Student: How does a nanobody grip a surface where greasy helix and strand side chains lie among charged and polar groups? My target is an HMA domain-containing protein from a Gammaproteobacteria bacterium.

Target: MNMVQVYISETLNANRLRDVKDMMLTIPHVHNVEFNDKLPHDMLVEFDANYNVPISIVKKLENEGIHLDIISA

Starting nanobody: QVQLQESGGGLVQAGGSLRLSCAASGSSISRYLVGWYRQAPGKQRELVAVIVRAVPFYADSVKGRFTISRDNAKNTVYLQMDSLRPEDTAVYYCNAVPLRGGGKEYWGQGTQVTVSS

The two are predicted to dock like this:
Amino acid sequence: MNMVQVYISETLNANRLRDVKDMMLTIPHVHNVEFNDKLPHDMLVEFDANYNVPISIVKKLENEGIHLDIISA
Amino acid sequence: QVQLQESGGGLVQAGGSLRLSCAASGSSISRYLVGWYRQAPGKQRELVAVIVRAVPFYADSVKGRFTISRDNAKNTVYLQMDSLRPEDTAVYYCNAVPLRGGGKEYWGQGTQVTVSS
């Protein structure tokens, strides 16, 4: 099991944050997705370490025009 | 379009070390998400490691033994393999996926790693 912290550059409203969370949960081998209540730019994704989930996260968000950084593993 | 060339494979005894290189040409490696995969005979290709910017991610079977790194000045991604085991025997491929746009992923031709007991 692995975790990644993703920083989202845009300020997203509550509906859009929910859409992003749902989109991340559609990625195969993702087990959990959380946003920080106080800092809604930070997303934590838990996934199966044996699959290249970080690539899928980046491509899905980029396809939606959302800019991101990977902060930690 | 990027071309990828792996090198550094060979025969090594268990417990030994190897360093693989993935040299990119035709484009800057910094425009890609780069990873290493491996395929043993009769098995499916499996993820080994991926580096996203400067952040590495590892498959469970190699965590603590392998280290992925990137040198943008040399346009090369490395896989340092320590404490090698016979089950690490495989052809190792590097893979590049564009950070932006919908382009296809690119693969190297592979380098053989054989670990004898």

Tutor: It has to cover the greasy part while satisfying the polar rim. Every structure and binding outcome here is computed, not measured. Numbering is sequential along each chain, not an antibody scheme, and each design is compared with the parent, the best so far.

Student: Binder Phe57 in CDR2 rests against target Val4, Phe47, Pro54, Ile70 and Ala73. Is Phe57Tyr predicted to bind less well than the parent?

Tutor: Yes, much less well, with no reliable pose. The added hydroxyl probably lacks room or a partner in this nonpolar patch. Phe57 stays.

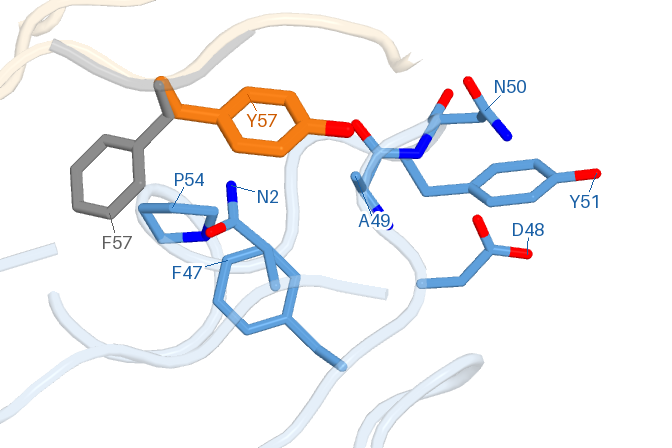
Phe57Tyr overlaid on the parent's pose near target Phe47 and Pro54, with the old side chain gray, the new orange and target residues blue. In every panel, a dashed line is a polar contact in that particular model; the text goes by what most predictions agree on, which may be fewer bonds.

Student: Binder Ala54, also in CDR2, makes no lasting contact. Tighter or looser predicted binding after Ala54Glu?

Tutor: Tighter, and this becomes the parent. Glu54 has no lasting contact either, so any benefit seems indirect. Binder Val52 gains target Pro54, while binder Arg53 trades its salt bridge with target Asp69 for packing against Ile70.

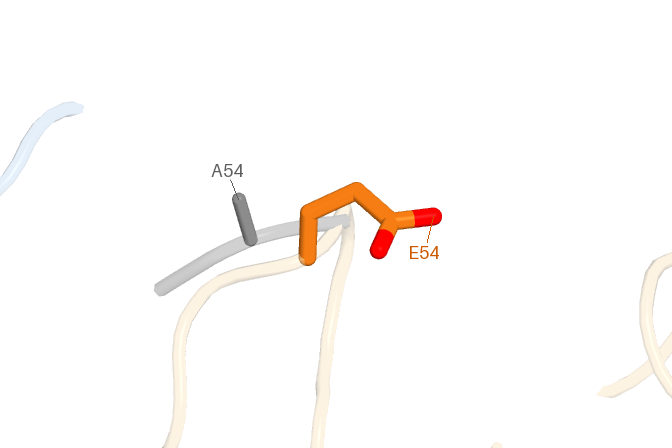
Ala54Glu, with no target residue close enough to draw.

Student: Binder Pro56, in the same loop, also lacks a steady contact. What would you expect from Pro56Ile?

Tutor: Expect stronger binding, so it carries forward. Ile56 only grazes target Asn2, but the pose shifts. Binder Leu33 gains target Pro54, binder Val52 moves from Pro54 to Ile70, and binder Arg53 leaves Ile70 and Glu62 to pair with Asp69 again. Removing proline's constraint may let the loop settle differently.

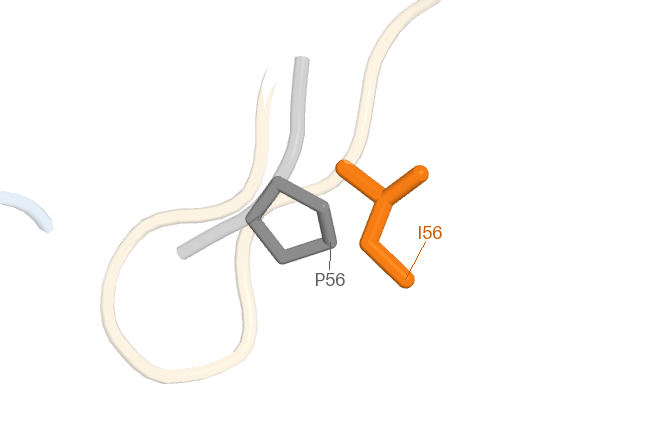
Pro56Ile, with no target residue near enough to show.

Student: Binder Glu105 in CDR3 touches Ile55 and Lys59 on the target helix, forming a salt bridge with the lysine. Should I order Glu105Trp?

Tutor: Predicted binding drops sharply, with no dependable pose. Tryptophan adds bulk and gives up the charge pair, and either could hurt.

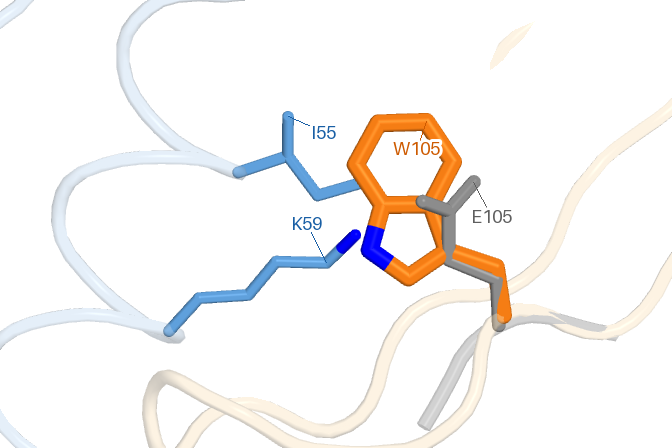
Glu105Trp overlaid on the parent's pose beside target Ile55 and Lys59.

Student: Binder Leu33 in CDR1 sits against target Pro54 and Ile55. Does Leu33Phe improve or worsen predicted binding?

Tutor: It worsens it greatly, leaving the placement uncertain. A rigid ring may be too large against this helix.

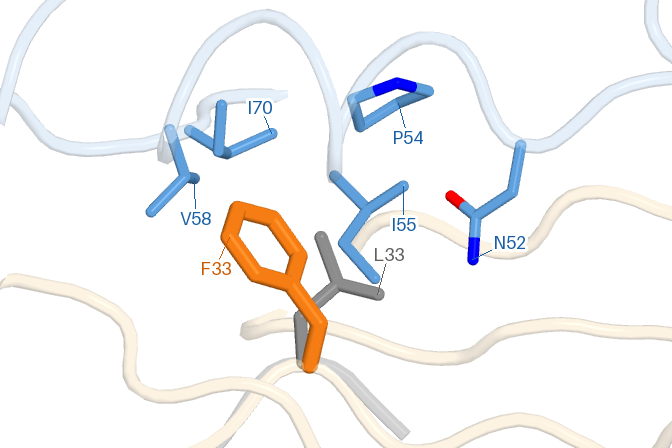
Leu33Phe overlaid on the parent's pose near target Pro54, Ile55 and Val58.

Student: Binder Arg100 in CDR3 lies against target His67 and hydrogen-bonds to the backbone of Leu68. Is Arg100Lys predicted to bind less well?

Tutor: Yes, far less well, and no convincing pose emerges. The charge is unchanged, so arginine's reach and flat, hydrogen-bonding tip probably matter.

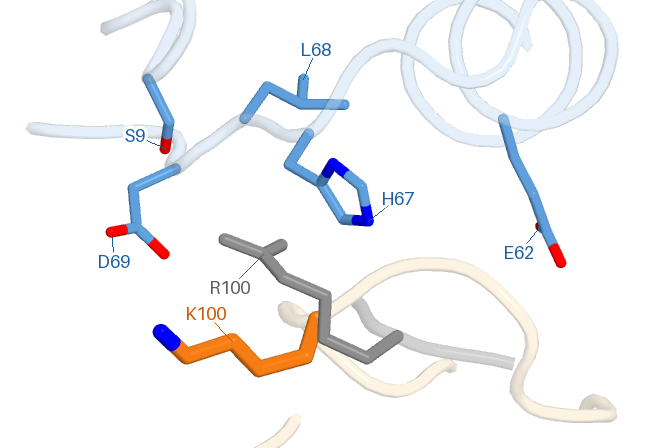
Arg100Lys near target Glu62, His67 and Leu68.

Student: Binder Val97 in CDR3 contacts target Ile55. Tighter or looser in the prediction after Val97Met?

Tutor: Much looser, without a settled pose. The longer methionine may crowd a spot that compact valine already fills.

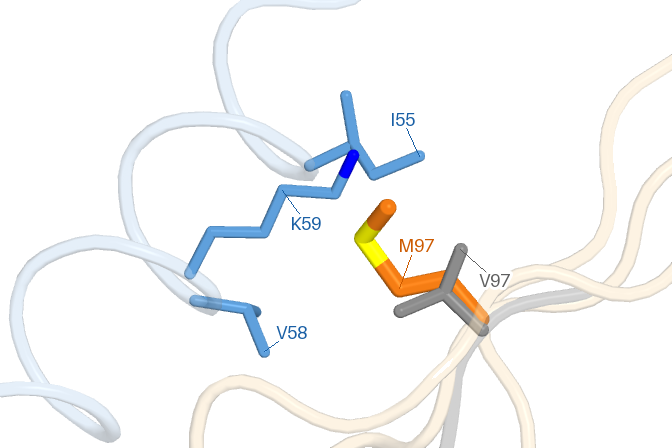
Val97Met overlaid on the parent's pose beside target Ile55, Val58 and Lys59.

Student: The parent still has Glu105 against target Ile55 and Lys59. What would you expect from Glu105Val?

Tutor: Expect far weaker binding and no trustworthy pose. Valine is small, so excess bulk cannot explain both swaps here. The lost salt bridge could.

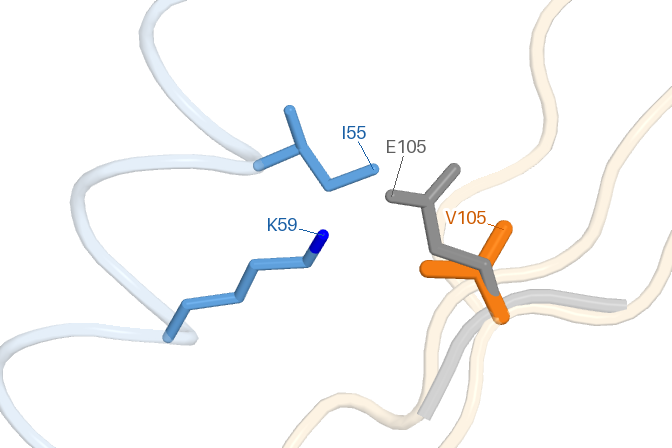
Glu105Val overlaid on the parent's pose beside target Ile55 and Lys59.

Student: Binder Glu54 now just brushes target Ser72. Would the reversal, Glu54Ala, be a better or worse order?

Tutor: Much worse in predicted binding, with no reliable placement. The starting design did dock with alanine, so glutamate may matter more alongside Ile56. That faint contact hardly explains it.

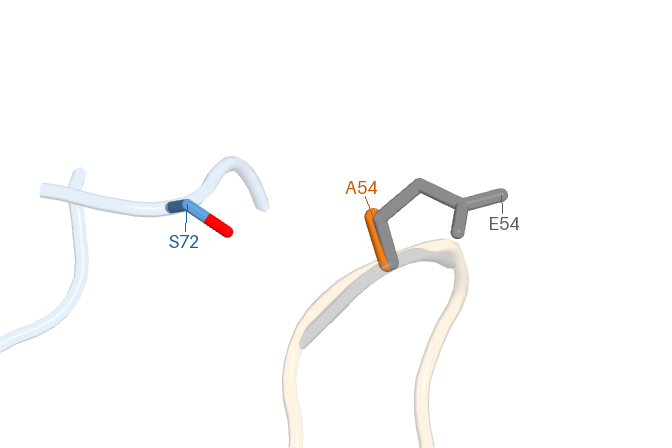
Glu54Ala overlaid on the parent's pose near target Ser72.

Student: Binder Arg53 in CDR2 leans on target Asp69 and forms a salt bridge with it. Does Arg53Tyr improve or worsen modelled binding?

Tutor: It worsens it badly, and the pose is uncertain. Neutral tyrosine presumably cannot replace a positive partner for this acidic strand residue.

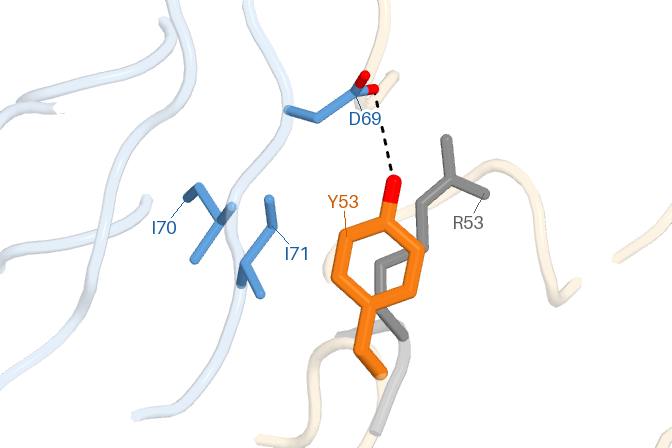
Arg53Tyr near target Asp69, Ile70 and Ile71.

Student: Binder Gly101 in CDR3 makes a backbone hydrogen bond to target Glu62. Is Gly101Lys predicted to bind less well?

Tutor: Yes, by a wide margin, with no dependable pose. Lysine could pair with glutamate in principle, but the loop may need glycine's flexibility and small size to bring its backbone close.

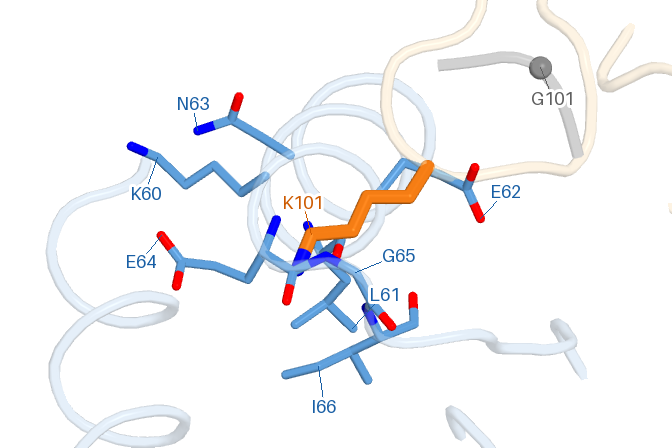
Gly101Lys overlaid on the parent's pose near target Leu61, Glu62 and Asn63.

Student: Back to binder Glu54 and its faint contact with target Ser72. Tighter or looser predicted binding after Glu54Arg?

Tutor: Far looser, with no settled placement. Both alanine and arginine remove a negative charge, which might steady the loop beside binder Arg53, but the contacts don't establish that.

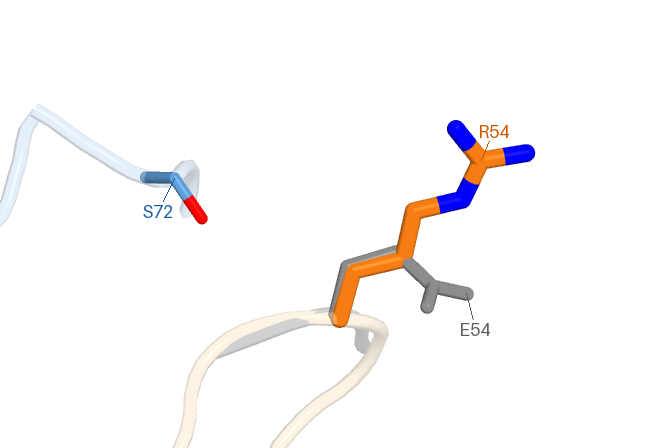
Glu54Arg overlaid on the parent's pose near target Ser72.

Student: What would you expect from Glu105Leu, where the binder's glutamate meets target Ile55 and pairs with Lys59?

Tutor: Expect much weaker binding and no convincing pose. Large, small and medium hydrophobic replacements all fare poorly, which points to the charge pair.

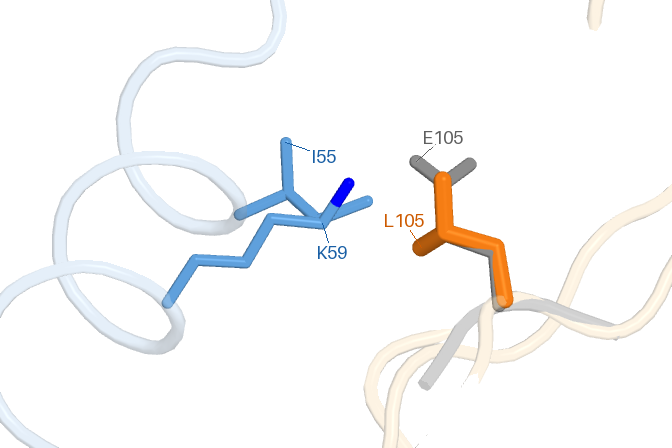
Glu105Leu overlaid on the parent's pose beside target Ile55 and Lys59.

Student: Binder Leu99 in CDR3 lightly skims target Val58, Glu62, Asp69 and Ile70. Is Leu99Tyr a better or worse order?

Tutor: Worse; predicted binding falls steeply. Tyr99 settles against Asp69 alone, so the ring may fit poorly between helix and strand.

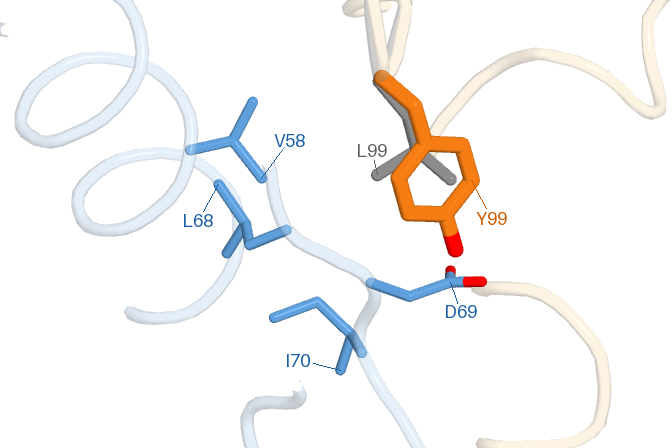
Leu99Tyr near target Val58, Asp69 and Ile70.

Student: With binder Leu99 still skimming those acidic and greasy residues, does Leu99Arg improve or worsen predicted binding?

Tutor: It worsens it greatly, with no trustworthy pose despite the nearby acids. Like tyrosine, arginine is larger and more polar than leucine, which probably suits target Val58 and Ile70 poorly.

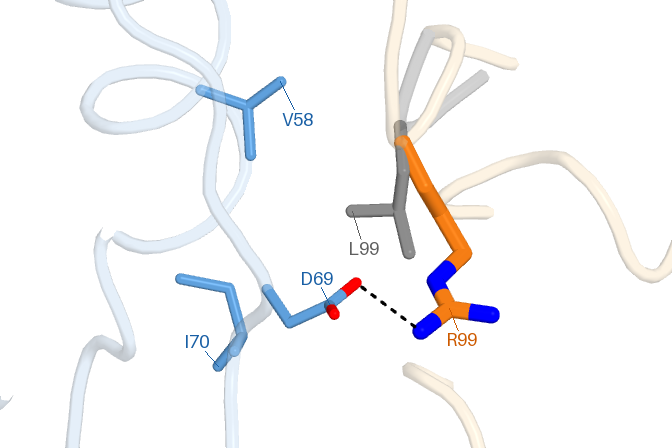
Leu99Arg near target Val58, Asp69 and Ile70.

Student: Binder Leu33 still rests on target Pro54 and Ile55. Is Leu33Ile predicted to bind less well than the parent?

Tutor: No, far better, and it is kept. Ile33 touches the same two residues, while binder Val55 loses target Ile71 and binder Glu105 loses target Ile55. These contacts don't explain the gain, though branching nearer the backbone may fit the helix better than leucine or phenylalanine does.

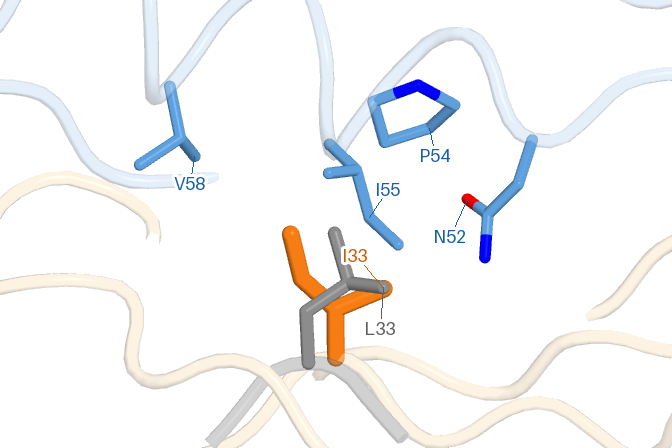
Leu33Ile near target Pro54, Ile55 and Val58.

Student: Which design comes out best overall?

Tutor: The one combining Ala54Glu, Pro56Ile and Leu33Ile. It is predicted to bind far better than the start, with a confidently modelled interface.

Final nanobody: QVQLQESGGGLVQAGGSLRLSCAASGSSISRYIVGWYRQAPGKQRELVAVIVREVIFYADSVKGRFTISRDNAKNTVYLQMDSLRPEDTAVYYCNAVPLRGGGKEYWGQGTQVTVSS

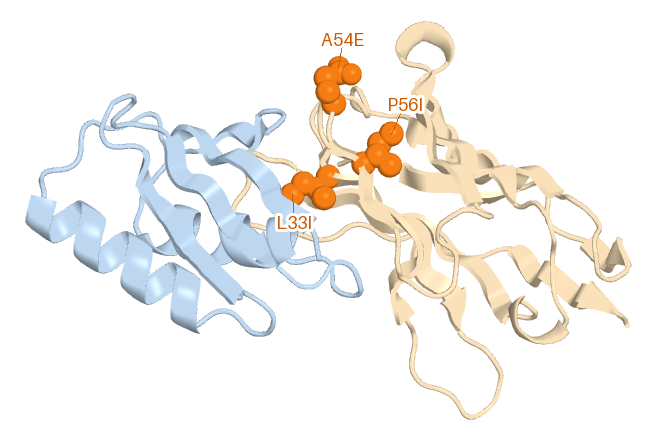
The final complex, with the target pale blue, the binder pale orange and side chains that differ from the start as orange spheres.

Student: So what does this target want from a binder?

Tutor: The predictions favor a closely fitted nonpolar center: binder Ile33 and Val97 on the helix at target Ile55, Phe57 against target Phe47 and Pro54, and leucine at binder position 99. Around it they favor specific polar partners: binder Arg53 for target Asp69, Glu105 for Lys59, Arg100 beside His67, and the Gly101 backbone for Glu62. Binder Glu54 and Ile56 appear to help indirectly.

Other contacts go untested by swaps: binder Val52 and Val55 cover target Ile70, and framework Tyr37, Leu47 and Asp60 hold the target loop from Asn50 to Asn52.

The predictions argue against enlarging the central side chains, trading salt bridges for neutral packing, or replacing Gly101 with lysine. Even conservative swaps need checking, since arginine to lysine at binder position 100 and leucine to isoleucine at 33 have large, opposite predicted effects.